Mutating a nanobody against a bacterial OmpA family protein

The target is an OmpA family protein, or one domain of it: MAIKVQGYPGSRVVIDGHTDSVGSKEYNQELSVNRAKAVRDYFLTIENLINFQIEIHGYGESQPIAPNETEEGREKNRRVEIIIVP

The starting nanobody, numbered sequentially along its chain: QVQLQESGGGLVQAGGSLRLSCAASGSTYSIDWMGWYRQAPGKEREFVAGITRDGSTNYADSVKGRFTISRDNAKNTVYLQMNSLKPEDTAVYYCAVLLDESIVSPNRIRINLGYWGQGTQVTVSS

Folding the sequences together gives this model.
Amino acid sequence: MAIKVQGYPGSRVVIDGHTDSVGSKEYNQELSVNRAKAVRDYFLTIENLINFQIEIHGYGESQPIAPNETEEGREKNRRVEIIIVP
Amino acid sequence: QVQLQESGGGLVQAGGSLRLSCAASGSTYSIDWMGWYRQAPGKEREFVAGITRDGSTNYADSVKGRFTISRDNAKNTVYLQMNSLKPEDTAVYYCAVLLDESIVSPNRIRINLGYWGQGTQVTVSS
């Protein structure tokens, strides 16, 4: 289950894409946007979201949540976060 | 780590058909969703089709009725049957997968995003 949105009609759904630090900042910015769009497309496959405001943001490599110096940390940074704002 | 291998692209005359494949390997996770995207030179990458593990599908309007997505869950492989091809279908086609998701808080979900392959070129001549 990706999102429990049924209890929040009219909510804003913010989809934030992130990368690790491998590659250029410009490449990672584009990649982060594309990752966020893929998550949106997944939700459109499994749920009807026509009553929600969907925002897509890419942050490239600028907001790590773990060290980029290890593969384990880079894997954690390669992520999309979905935030429901009532 | 998951690796994606696209294949099946090529040069085809308008009105022709191609079948793309993408095999996902190297993961112990179930793959919940697999999708196809395409990118023409100078354009943004666009959604083509997606399919869930249980077989639910979604298509871009521009390909409905011409393209069919399917998957083989045992092989973690997704297919795109492309019929009635047009020159505007010319692009590099990429597959993508979503691997898992976790609930971080009641309002926040994190998805370990799957991977994009290297792409396979499809060229439709008029």

All structures here are computed, and every outcome comes from comparing predicted interfaces, with nothing measured.

1. G50S, S56I, L98N and I111V together are expected to weaken binding greatly. In the starting binder, G50 and S56 graze target T45, while CDR3 residues L98 and I111 pack against target V39 and, respectively, Y42 and I82. The candidate cannot be placed reliably. Making L98 polar and shortening I111 may strip that hydrophobic patch of its cover.

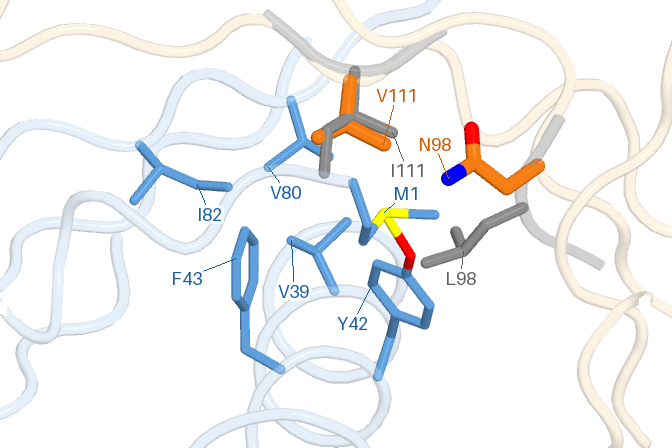
Binder I111V and L98N near target V39, Y42 and I82, with old side chains gray, new ones orange and target residues blue. Here and below, any dashes link polar atoms that lie close in one sampled model; the description keeps to bonds found in a majority of the models.

2. We set G50D, L98Y, N107V and I109L against the running best, and predicted binding is inferior. Binder N107 and I109 ordinarily form backbone hydrogen bonds with I84 and I82 on a target strand. With no dependable pose, we cannot tell whether the trouble lies there or in the bulkier side chains at 50 and 98.

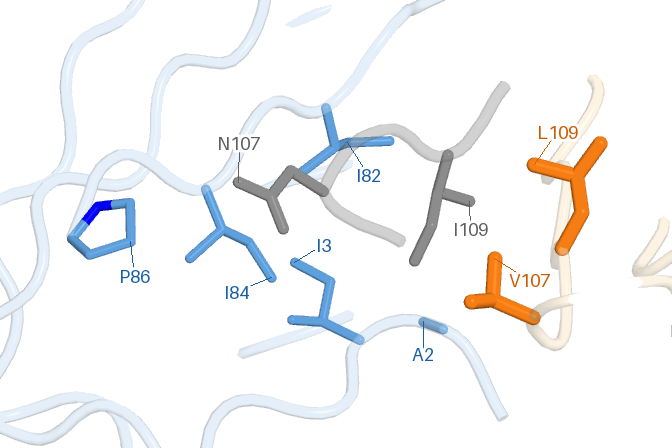
Binder I109L and N107V, overlaid on the earlier pose, near target I3, I82 and I84.

3. For modelled binding, the combination T52R, N58S, R108N and R110I is detrimental. It replaces two CDR2 residues resting on target T45 and both arginines that form salt bridges with target E81. Losing that charge pairing may matter, but the placement is too uncertain to say.

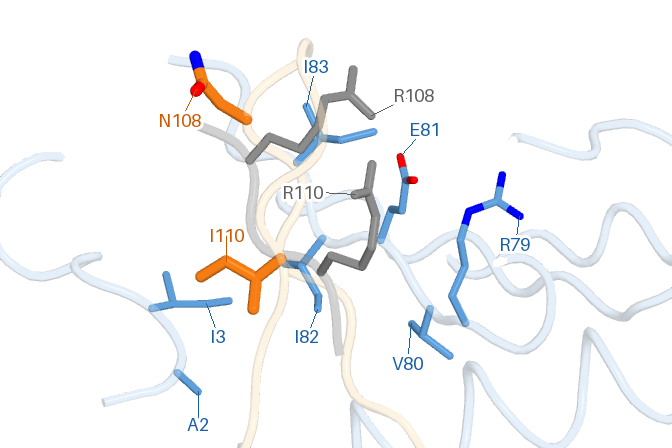
Binder R110I and R108N, overlaid on the earlier pose, near target R79, E81 and I83.

4. R110G alone is classed as probably reducing predicted affinity. The arginine packs on target R79 and pairs with target E81, whereas glycine only brushes target V80, and binder I109 loses its packing on target I82. Those losses seem to outweigh any relief from separating two positive charges.

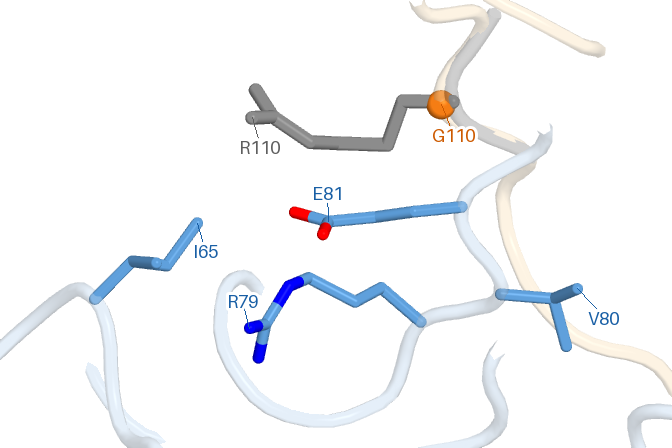
Binder R110G near target R79, V80 and E81.

5. I103L is expected to improve binding. Neither isoleucine nor leucine holds a steady target contact at this CDR3 position, so the contacts do not explain the gain. We carry L103 forward in the running best.

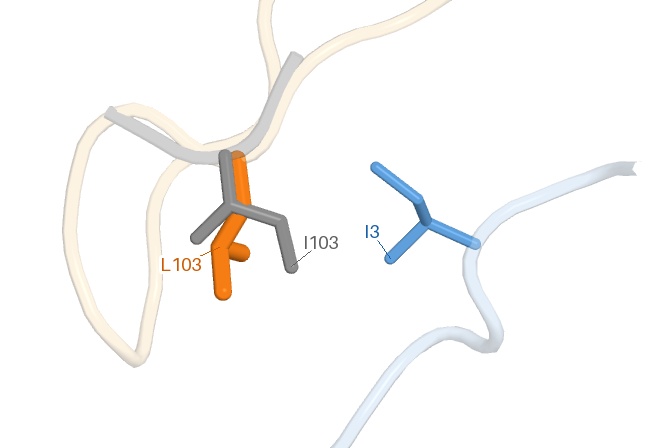
Binder I103L near target I3.

6. Compared with the running best, T52P, L98M, E101K and S102G give poorer predicted binding. Binder E101 packs on target I3 and Y42 and hydrogen-bonds to the latter, while lysine instead finds a salt bridge with target E75. Binder M98 scarcely reaches target V39 and Y42, and binder I109 leaves target I3 and I82. The new contacts apparently cannot repay the lost packing.

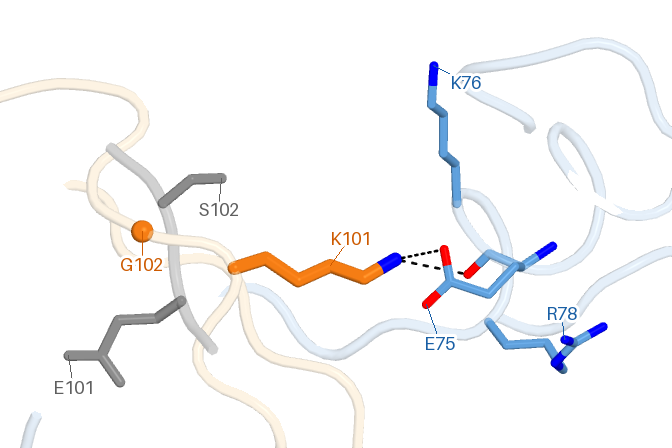
Binder E101K and S102G near target E75 and R78, with the old binder overlaid on the new pose.

7. E101V is detrimental to computed binding. Valine keeps the packing on target I3 but gives up both packing and hydrogen bonding with target Y42, and binder R110 stops packing on target E81. In this setting, the glutamate's reach to the tyrosine seems useful.

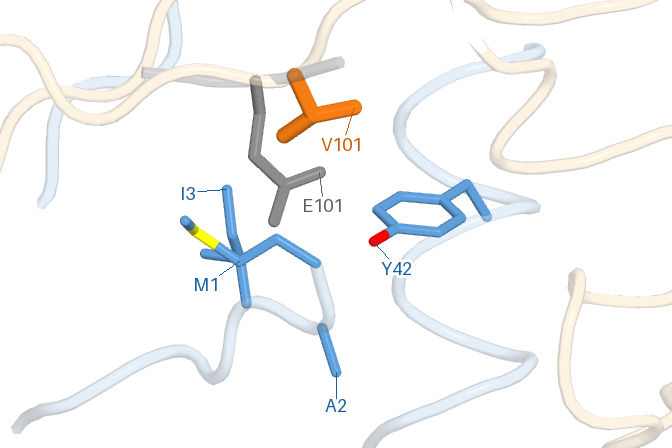
Binder E101V near target I3 and Y42.

8. S102G falls in the affinity-reducing class, by prediction. Position 102 has no steady contact either way, yet binder E101 and I109 both let go of target I3, while binder L98 and I111 pick up target M1. Glycine's flexibility may let CDR3 settle differently.

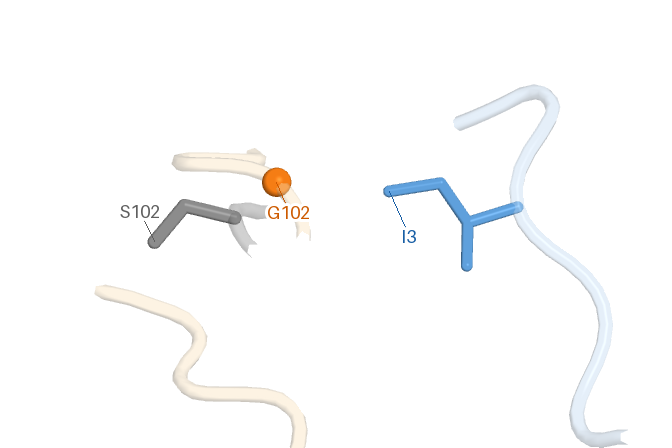
Binder S102G near target I3.

9. S56N, I111E and L113W are expected to weaken binding sharply. In the running best, I111 sits among target V39, Y42, F43 and I82, and L113 lies against target R35 and R78. No reliable pose emerges. Burying a charge in the hydrophobic site at 111 is a plausible cause, though it is not tested alone.

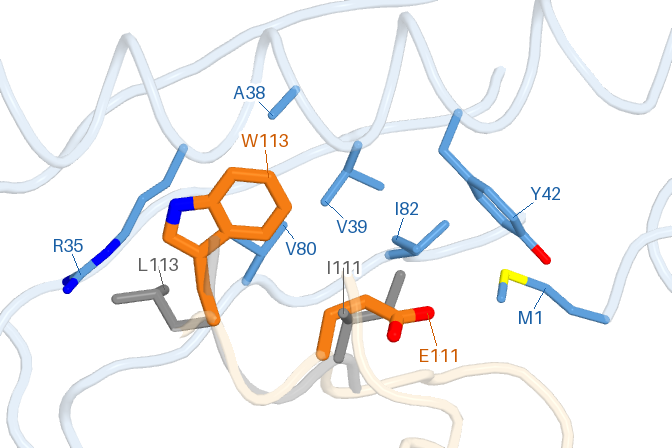
Binder I111E and L113W near target R35, V39, Y42 and I82.

10. Next we compare T52L, N58D, L98A and E101L with the running best, and modelled binding is far inferior. Alanine is much shorter than the leucine covering target V39 and Y42, leucine cannot make E101's hydrogen bond, and both CDR2 changes border target T45. Without a trustworthy pose, these all remain suspects.

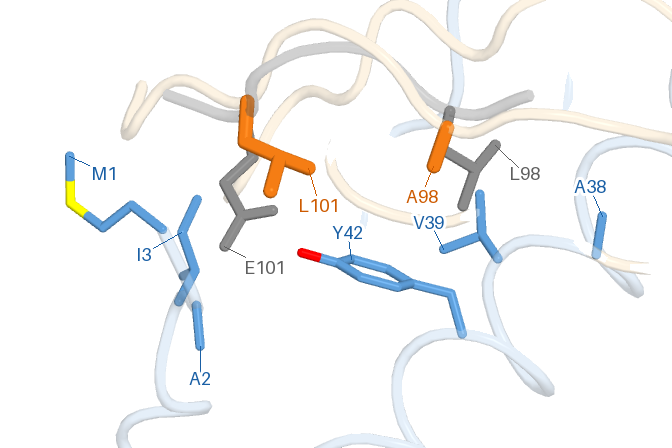
Binder E101L and L98A near target I3, V39 and Y42.

11. For predicted binding, E101P, L103V, R108Q and R110Y are strongly detrimental. Binder P101 and V103 pack on target I3, and binder D32 gains a hydrogen bond to target Y42. But position 101 loses that tyrosine and both salt bridges to target E81 disappear, which may together account for the drop.

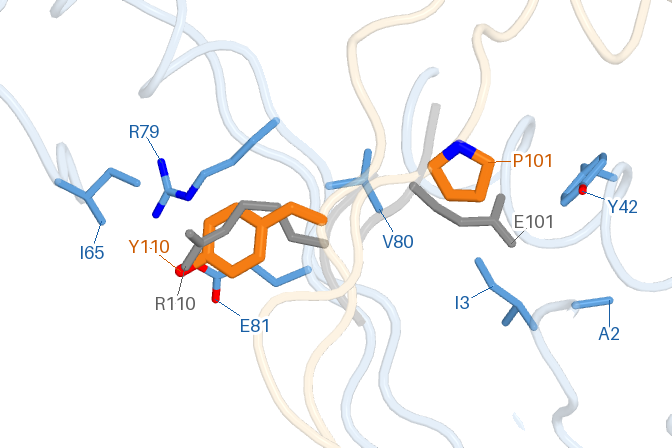
Binder R110Y and E101P near target I3, Y42, R79 and E81.

12. The candidate with E101L, N112F and G114D is classed as enhancing predicted affinity. Where glycine only grazed target R35, binder D114 packs against it and forms a salt bridge. Binder L101 has no steady contact, and F112 just touches target R78. Framework R45 now engages target N34 and K37, while binder N107 loses its backbone pairing with target I84. The grip seems to shift toward the helix, perhaps helped by the new charge pair, and we keep all three mutations.

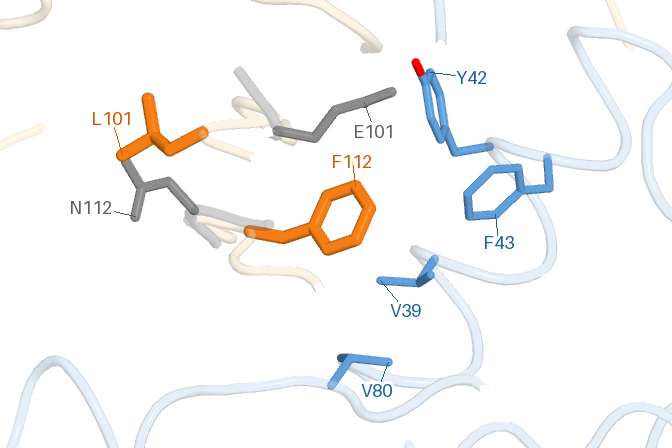
Binder E101L and N112F near target V39, Y42, F43 and V80, with the old binder overlaid on the new pose.

13. N58F is expected to weaken binding considerably. The ring adds target L44 to the existing contact with target T45, and binder N107 and R108 return to the target strand. However, binder R45 loses its hydrogen bond to target K37. The extra contacts may come at the price of a less favorable seating on the helix.

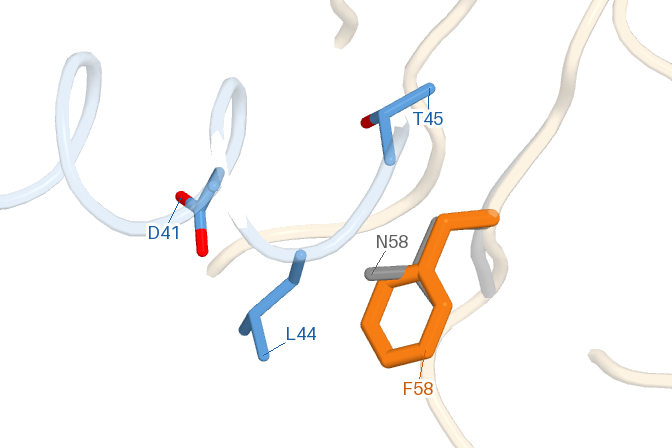
Binder N58F near target D41, L44 and T45.

14. Set against the running best, W33N, L98I, R108L and F112M show much poorer predicted binding, and no convincing pose. Binder W33 in CDR1 spans target D41, Y42 and T45 and hydrogen-bonds to the threonine, while L98 covers target A38, V39 and Y42. Losing the broad tryptophan ring is a likely contributor, since the residues at 108 and 112 make only light contact.

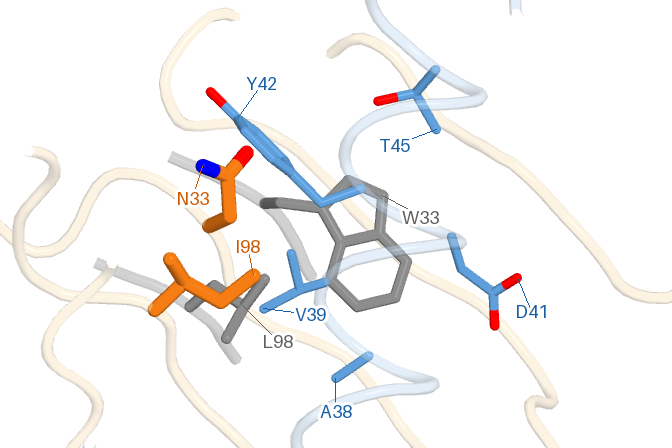
Binder W33N and L98I near target V39, D41, Y42 and T45.

15. G50D, N58R, R108Y and R110Y are highly detrimental to modelled binding, and the complex cannot be assembled with confidence. By now both arginines merely skim the target strand. The CDR2 changes bring charge and bulk beside target T45, which may crowd it, but the four effects cannot be separated.

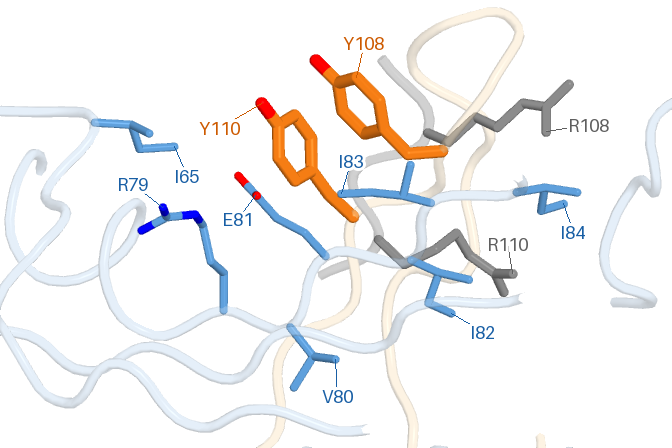
Binder R110Y and R108Y near target R79, E81 and I83.

16. We classify N58W, D100L and S102E as lowering predicted affinity. Tryptophan packs on target L44 and T45, binder L100 has no steady contact, and E102 brushes target I3. As with N58F, strand contacts return while binder R45 loses its bond to target K37. Binder L98 also leaves target A38.

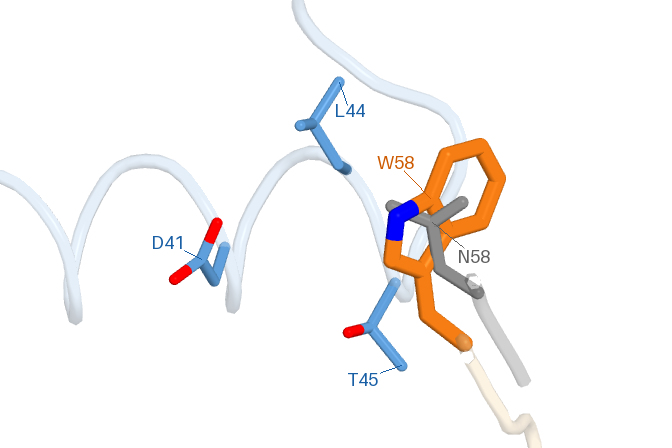
Binder N58W near target D41, L44 and T45.

17. S102E by itself is expected to weaken binding. The glutamate adds only a glancing touch on target I3, yet we see the same trade of R45's bond to target K37 for contacts with target I83 and I84. That suggests an indirect effect through the loop, and shows the trade needs no ring at 58.

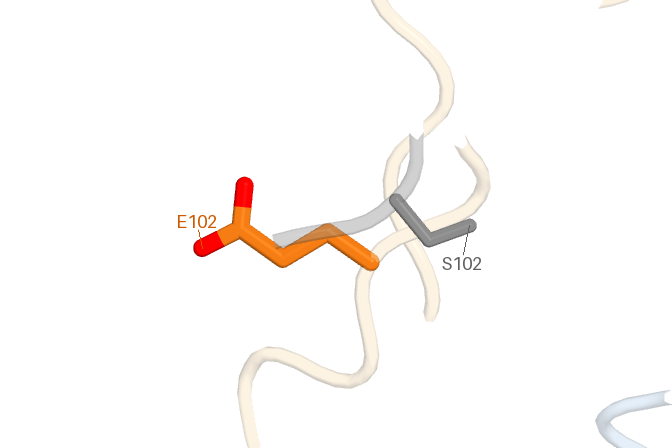
Binder S102E, with no target residue close enough to be drawn.

18. We weigh N58W, S102E, R110G and L113Y against the running best, and predicted binding is superior. Binder W58 now reaches target I50 as well as L44 and T45, and F112 packs on target V80. Binder Y113 grazes target E75, while E102 and G110 make no steady contact. Three of these mutations appeared in losing candidates, so context evidently matters, perhaps because the altered CDR3 lets the tryptophan seat more fully. All four go forward.

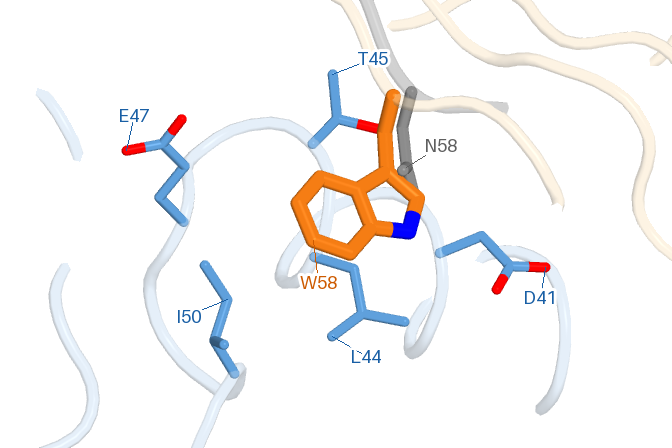
Binder N58W near target L44, T45 and I50.

19. For computed binding, Y29S, Y113I and D114G are severely detrimental, leaving no credible pose. Binder Y29 has no steady contact and Y113 only a faint one, but D114 supplies both packing and a salt bridge to target R35. Its removal is the most natural explanation, though it is not isolated.

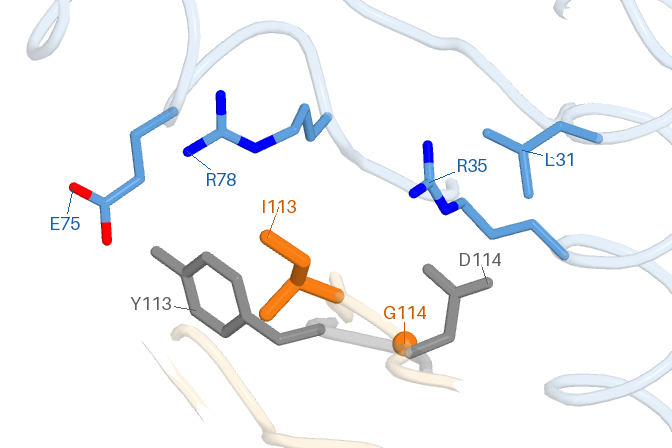
Binder D114G and Y113I near target R35, E75 and R78.

The best design overall is candidate 18, carrying N58W, E101L, S102E, I103L, R110G, N112F, L113Y and G114D. Its predicted binding is far better than the starting design's, with moderate confidence in the interface.

Its sequence is: QVQLQESGGGLVQAGGSLRLSCAASGSTYSIDWMGWYRQAPGKEREFVAGITRDGSTWYADSVKGRFTISRDNAKNTVYLQMNSLKPEDTAVYYCAVLLDLELVSPNRIGIFYDYWGQGTQVTVSS

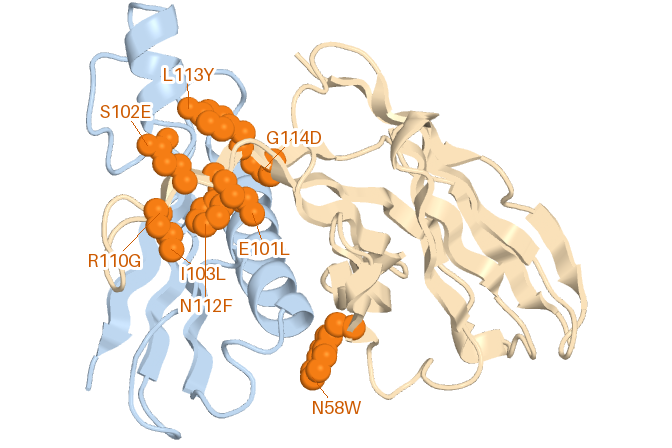
The whole final complex, with the target pale blue, the binder pale orange and side chains that differ from the start as orange spheres.

So what does this target want? The predictions favor broad hydrophobic cover along its helix from N34 to T45. Binder W33 spans target D41, Y42 and T45, L98 covers target A38 and Y42, and W116 rests on target N34 and A38. Binder L101 ends up against target Y42, L103 against target I3, and F112 against target V39 and V80. Binder W58 extends the cover to target L44 and I50, though a ring there is favored only alongside the accompanying CDR3 changes.

The predictions also favor matched polar partners, with acidic binder D114 and E44 facing target R35 and K37, binder Y37 hydrogen-bonding to target D41, and binder R45 holding target N34 and K37. The early salt bridges to target E81 drop out of the final interface.

They disfavor candidates that replace binder W33, L98 or D114, or put a charge at 50 or 111, although each of those changes comes with others. They also argue against changing position 102 alone, or adding contacts at the expense of the existing grip on the helix.